# Substitutions in a minibinder against a viral dUTPase

Target, a Salasmaviridae dUTPase (possibly one domain of it): MMKELFDLQREVDDIIETKIKTSFVRTLNERKVAFRVELSEFANEVGFFKYWKQSHKKDDFRIKDEWADCLAFLLSITLTKGHQDEITRRFENGFIKNLQIDIDQKYNQLTMNRLNDYINIEVAFLDLYGMGLKLGYSVDELNDAYRNKTKENIRRATEGY

Starting binder, 63 residues: EDEYYALIDALADAPDLSEEEIKAEVRAFLDAKGVDDDDYYYQFQDLLKLIFFYREYRRERRQ

Computed backbone of the complex, before any changes:
Amino acid sequence: MMKELFDLQREVDDIIETKIKTSFVRTLNERKVAFRVELSEFANEVGFFKYWKQSHKKDDFRIKDEWADCLAFLLSITLTKGHQDEITRRFENGFIKNLQIDIDQKYNQLTMNRLNDYINIEVAFLDLYGMGLKLGYSVDELNDAYRNKTKENIRRATEGY
Amino acid sequence: EDEYYALIDALADAPDLSEEEIKAEVRAFLDAKGVDDDDYYYQFQDLLKLIFFYREYRRERRQ
Repeated sequence: MMKELFDLQREVDDIIETKIKTSFVRTLNERKVAFRVELSEFANEVGFFKYWKQSHKKDDFRIKDEWADCLAFLLSITLTKGHQDEITRRFENGFIKNLQIDIDQKYNQLTMNRLNDYINIEVAFLDLYGMGLKLGYSVDELNDAYRNKTKENIRRATEGY
Repeated sequence: EDEYYALIDALADAPDLSEEEIKAEVRAFLDAKGVDDDDYYYQFQDLLKLIFFYREYRRERRQ
């Protein structure tokens, strides 16, 4: 499961590295910033913080699309830190939702995560998937959103245009 | 690194330990490692999150 996702993201990152004027590893801080930006866009689509609204129209496609962007940056950061094998091994059997923690709490914890060592990063994967599961999406649905978006991005990039 | 995962798995697989006993074991581990004051709080929270997650995950699989 996780190995395929890391392989896809590595392919994306390799393509990007051919197009930038610096080494990919030097973009780590920028990728951490981008991760937090995508987390905010995910929160906007879900609307869990919008206490002042009578209702918030949920768009499952847009929610999963923004979630997939979060996953892309987390996978990319993990690859740069060299922890992909540990993460793949730890999540061999999958994820479960933690019913005792609300999505707001998982979001806040994830935004404060330093994304530095393998323990931080394992916690980050648990929080990111945990939010998707709390929203009622399966792991397969979440991974398919990432897979489909990423394969299309690779296809367009290799067309050279 | 391996020591951290060994701790996580040992405590997750000990169903008879209370939450307070688990916290005490994590504190003892971090104290023995001499973890810097600046990192202590964050390592404590991350370790507890992983231990309680895998503890719950393994209970669900046994059902």

The site spans helices and loops between target residues E86 and D127. Residues numbered above 63 here are the target's, and the rest are the binder's. Every structure and binding effect below is computed, not measured. Each mutant is made from, and compared with, the best design so far, called the baseline.

## The N-terminus and helix 3

The starting binder has no reliable pose, so E1 and E60 have no assignable partners. Would you keep or drop a mutant with E1K and E60K?

Result: Either way; predicted binding hardly shifts, and the baseline stands. K1 rests on Y118 and hydrogen-bonds to it through the backbone, while K60 finds no lasting partner.

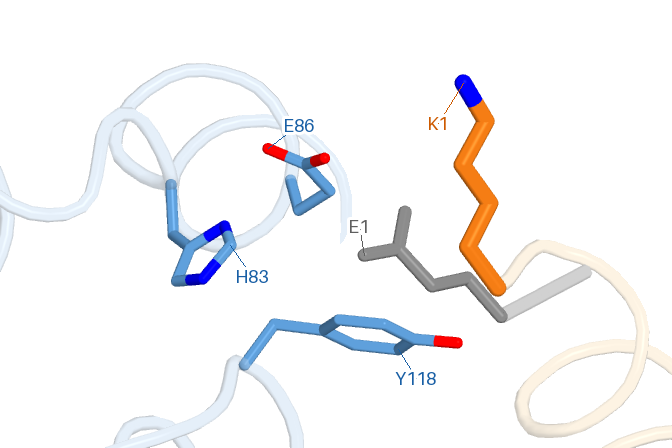
E1K near H83, E86 and Y118, with old side chains gray, new ones orange and target residues blue. Only one of the repeated predictions is pictured each time, with dashes for its possible hydrogen bonds; the text goes by what most predictions agree on, which may be fewer bonds.

K49 and F53, in helix 3, likewise have no known partners. Is it true that K49Y with F53Y would leave binding unaffected?

Result: No, predicted binding rises sharply, and this becomes the baseline. Y49 lies against I101, V123 and L126 and hydrogen-bonds to D127. Y53 meets I96 and L126 and bonds to the I96 backbone. Tyrosine probably suits this patch by covering nonpolar surface while reaching polar groups.

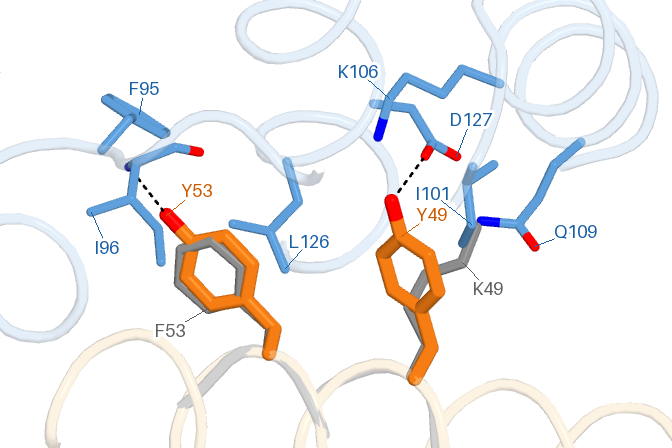
K49Y and F53Y with I96, I101, L126 and D127.

D46 touches N120 and V123, and Y53 bonds to the I96 backbone. Which direction does affinity move with D46E and Y53F?

Result: Steeply downward in the prediction, with no dependable pose left. Phenylalanine lacks the hydroxyl for that bond, although the longer E46 could also be responsible.

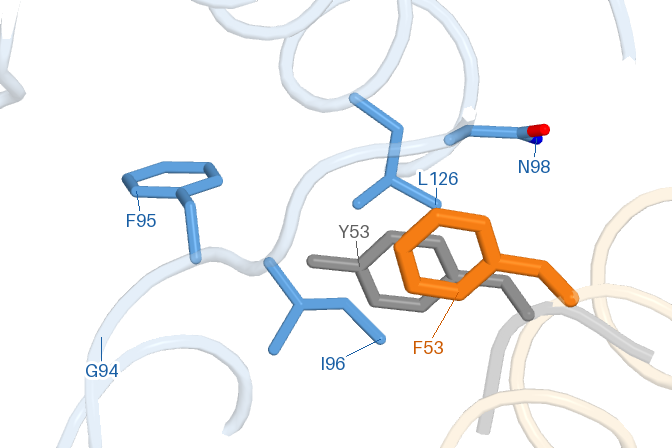
Y53F beside F95, I96, N98 and L126.

## Helix 1 and the start of helix 3

Y5, in helix 1, contacts E86, R90, Y118 and I119 and hydrogen-bonds to E122. D39 forms a salt bridge with R114. Do Y5E and D39Q damage the interface?

Result: Yes, predicted binding suffers. E5 gains salt bridges to R89 and R90, apparently too little to repay the lost ring contacts. Uncharged Q39 only grazes R114.

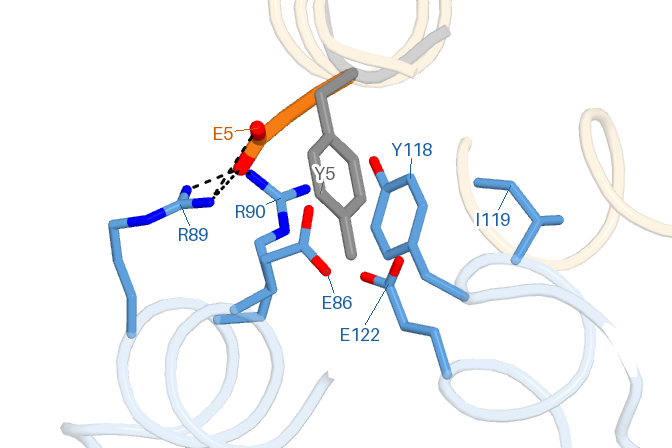
Y5E among R89, R90, Y118 and E122.

E1 makes a backbone hydrogen bond with Y118, and Y42 has no stable partner. Is E1M with Y42E affinity-enhancing, affinity-reducing or neutral?

Result: Affinity-enhancing, as modelled, and both enter the baseline. E42 pairs with R114 and hydrogen-bonds to N120, despite the like charge of nearby D117. M1 makes no lasting contact, but D2 now engages Y118. Either change could explain the gain.

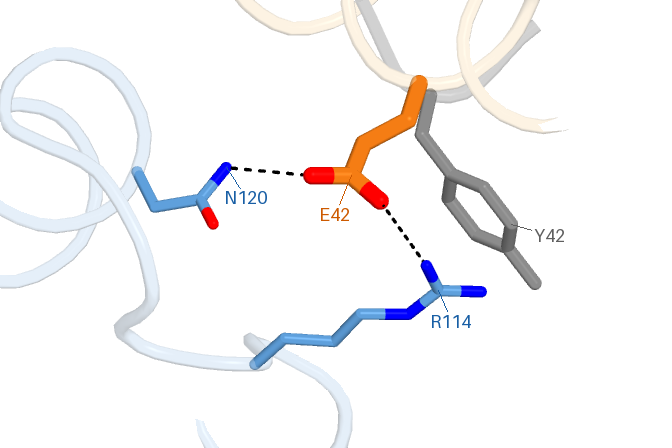
Y42E with R114 and N120.

Y5 reaches across to Y118 and I119, while E56 leans on I96. Are Y5Q and E56D likely to be harmful?

Result: Yes, predicted binding falls heavily. Q5 hydrogen-bonds to R90, Y118 and E122 but leaves E86 and I119, and the shorter D56 leaves I96. D2 and Y4 also release Y118. Added hydrogen bonds seem a poor exchange for this packing.

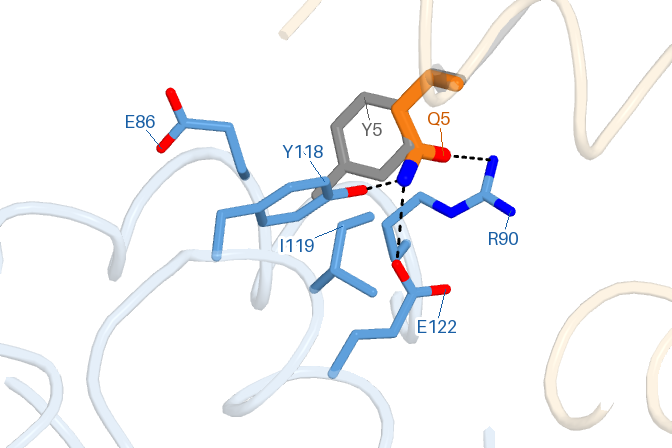
Y5Q with R90, Y118, I119 and E122.

Y4 and Y5 both lie against Y118 and I119. Would you keep or drop Y4Q with Y5R?

Result: Drop it; computed binding is much weaker. Q4 merely brushes I119. R5 forms a salt bridge with E122 but sits near the positive R90, so repulsion may compound the loss of the rings.

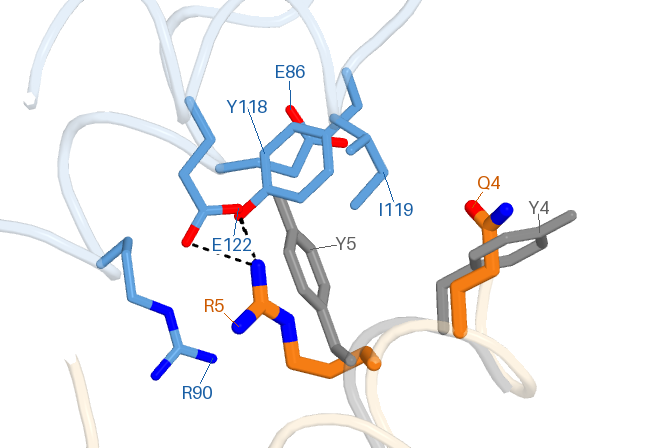
Y4Q and Y5R near R90, Y118, I119 and E122.

## The N-terminal loop, helix 1 and the end of helix 3

D2 touches and hydrogen-bonds to Y118, and E56 contacts I96. Is it true that D2S with E56M would leave binding unaffected?

Result: No, predicted binding drops. M56 retains I96 and adds N98, but S2 scarcely reaches Y118 and E42 loses its N120 bond. The missing aspartate is a plausible cause, though M1 moves onto Y118.

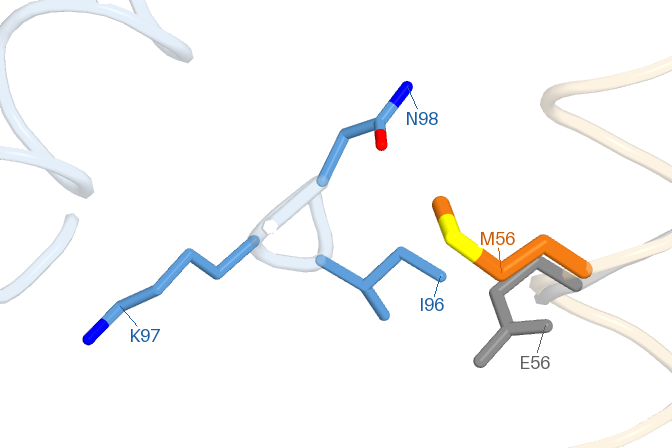
E56M beside I96, K97 and N98.

D2 holds Y118, while I8 only skims R90 and I119. Which direction does affinity move with D2Q and I8L?

Result: Far downward, by prediction. Q2 has no steady partner and L8 remains marginal. Y5 loses I119 and its E122 bond, suggesting that helix 1 sits less well.

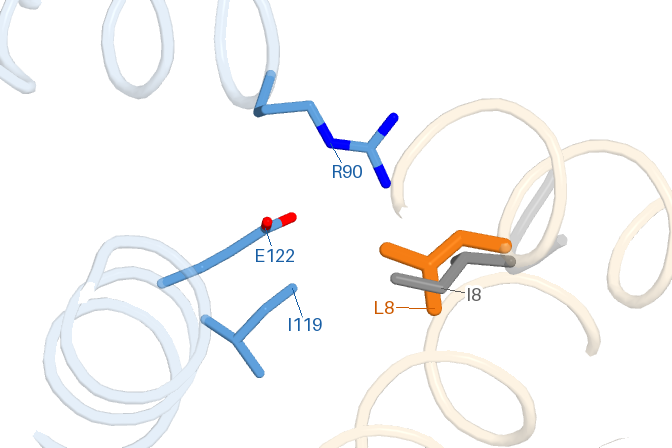
I8L near R90, I119 and E122.

Y5 contacts I119 and bonds to E122, while R61 grazes N93. Do Y5H and R61P damage the interface?

Result: Yes, binding is expected to suffer. H5 preserves most of tyrosine's contacts but misses I119, and Y4 slips off Y118. P61 has no lasting partner and may disturb the helix end, since E56 loses I96.

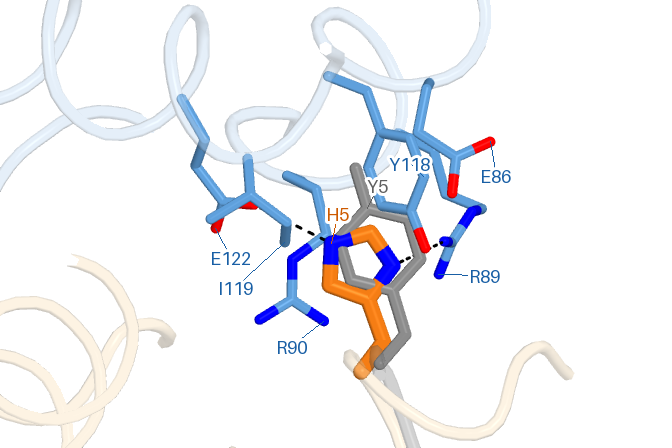
Y5H among E86, R90, I119 and E122.

D2 bonds to Y118, and Y57 contacts I96 and bonds to the N93 backbone. Is D2I with Y57N affinity-enhancing, affinity-reducing or neutral?

Result: Strongly affinity-reducing, as computed. I2 cannot supply a side-chain hydrogen bond and leaves Y118. N57 keeps only I96, a nonpolar neighbor that may suit an amide poorly, and E60 loses its I96 contact.

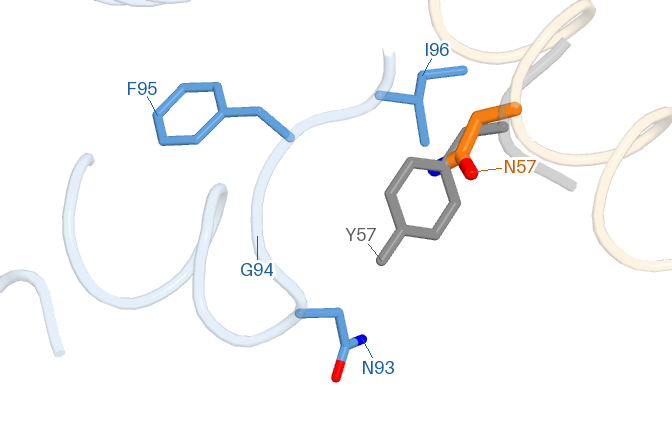
Y57N beside target residues N93 to I96.

## The length of helix 3 and neighboring helix 1

Y49 lies among Q100, I101 and V123 and bonds to N98 and D127. L50 contacts I119, E122, V123 and L126. Are Y49E and L50H likely to be harmful?

Result: Yes, severely so in the prediction, which yields no trustworthy pose. Both put more polar groups against a largely nonpolar patch, and E49 could also repel D127.

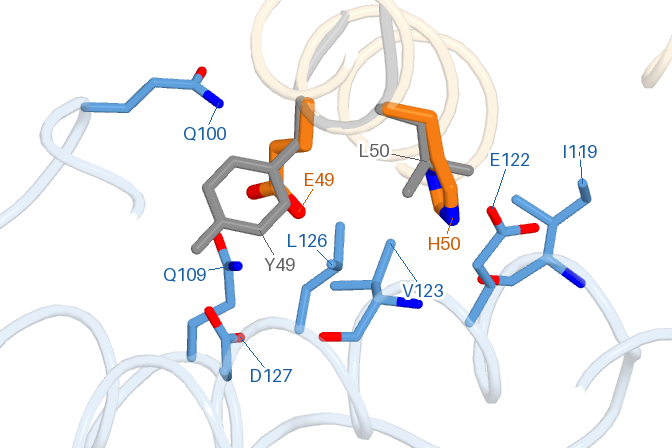
Y49E and L50H laid onto the baseline's pose, near V123, L126 and D127.

Y41 has no stable partner, while Y57 touches I96 and bonds to the N93 backbone. Would you keep or drop Y41E with Y57V?

Result: Keep it; predicted binding improves, making this the baseline. E41 has no lasting contact either, and V57 retains only I96. The contacts do not explain the gain, but the Y57–N93 and E42–N120 bonds, both lost, appear dispensable.

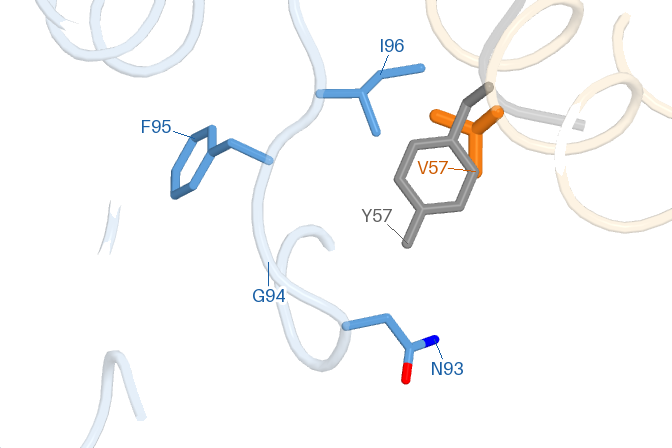
Y57V beside target residues N93 to I96.

Y5 spreads over E86, R90, Y118 and I119, and D39 pairs with R114. Is it true that Y5A with D39E would leave binding unaffected?

Result: No, modelled binding declines. Little A5 hardly reaches R90, and E39 loses the salt bridge despite keeping its charge, which suggests that length matters there.

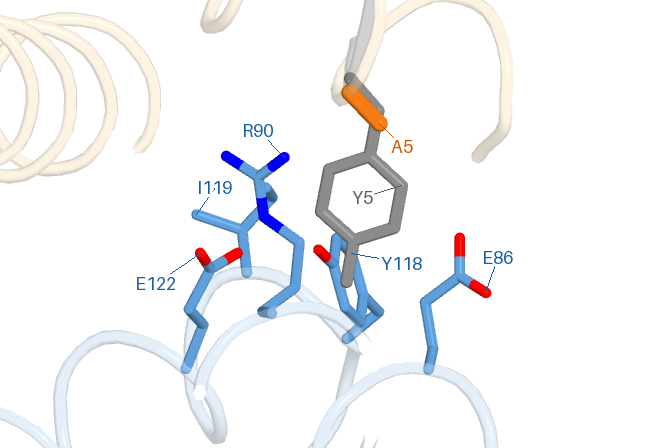
Y5A with R90, Y118, I119 and E122.

F52 skims Q100, and R61 now rests against N93. Which direction does affinity move with F52S and R61Y?

Result: Downward, as predicted. S52 gains a hydrogen bond to Q100, but Y61 only brushes N93. Y49 also loses packing against N98, and E56 against I96, perhaps outweighing the new bond.

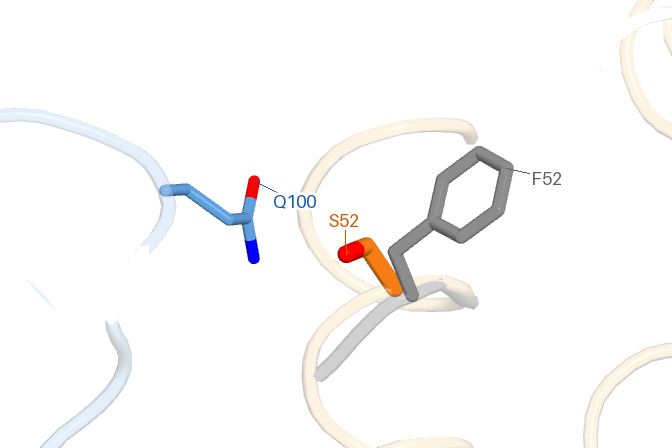
F52S next to Q100.

E56 and E60 both lean on I96. Do E56Y and E60R damage the interface?

Result: Yes, computed binding weakens. Y56 only grazes K97, R60 has no steady partner, and Y49 loses its bonds to N98 and Q100. The grip on this target loop probably loosens.

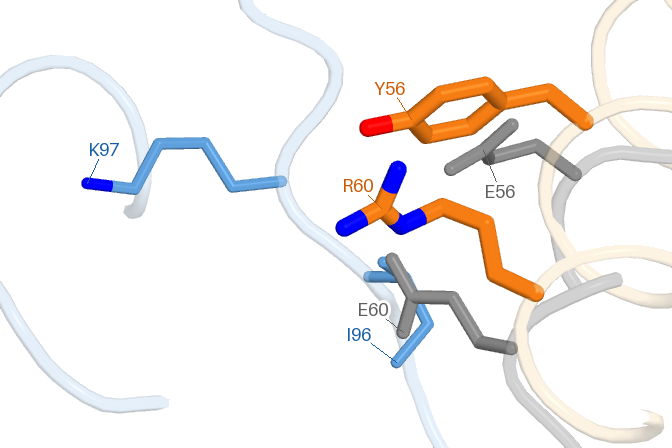
E56Y and E60R near I96 and K97.

Y49 hydrogen-bonds to N98 and D127, and L50 contacts I119, E122, V123 and L126. Is Y49F with L50I affinity-enhancing, affinity-reducing or neutral?

Result: Affinity-reducing, in the model. F49 keeps the ring contacts and a backbone bond with Q100, but loses the bonds to N98 and D127. I50 misses L126. Both the hydroxyl and leucine's shape may contribute.

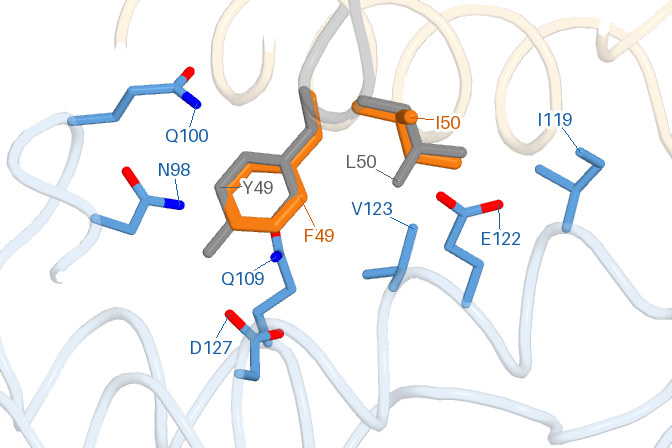
Y49F and L50I with N98, Q100, V123 and D127.

## The whole complex

The best design carries E1M, Y41E, Y42E, K49Y, F53Y and Y57V. It has a confidently modelled interface and far better predicted binding than the start.

Final sequence: MDEYYALIDALADAPDLSEEEIKAEVRAFLDAKGVDDDDYEEQFQDLLYLIFYYREVRRERRQ

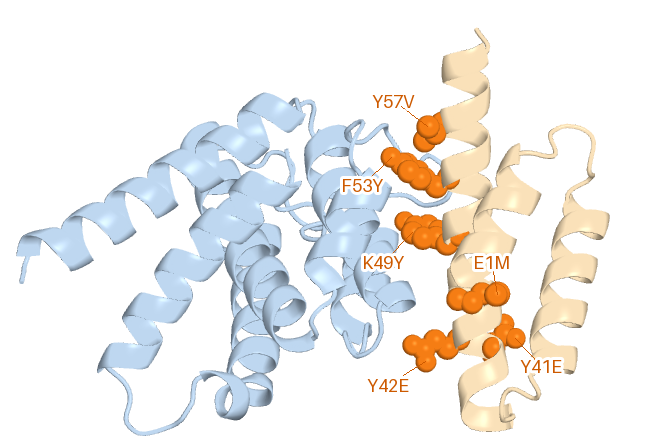
The final complex, with the target pale blue, the binder pale orange and changed side chains as orange spheres.

## What this target wants

The predictions favor a helix 3 core of Y49, L50 and Y53 covering I96, I101, V123 and L126, with the tyrosines bonding to N98, D127 and the I96 backbone. Y54, never varied, bonds to E122 and the R90 backbone.

Near the N-terminus they favor D2 against Y118, and tyrosines at 4 and 5 against Y118 and I119. Every replacement tried for Y5 loses I119 and is predicted to bind worse. At the edges, acidic D9 meets R90, D39 and E42 meet R114, and E56, V57 and E60 line I96.

They disfavor polar or charged replacements at 49 and 50, removing the core tyrosines' hydroxyls, and trading broad packing for an extra salt bridge or hydrogen bond. Because every mutant carries two substitutions, the contribution of any single one remains an inference.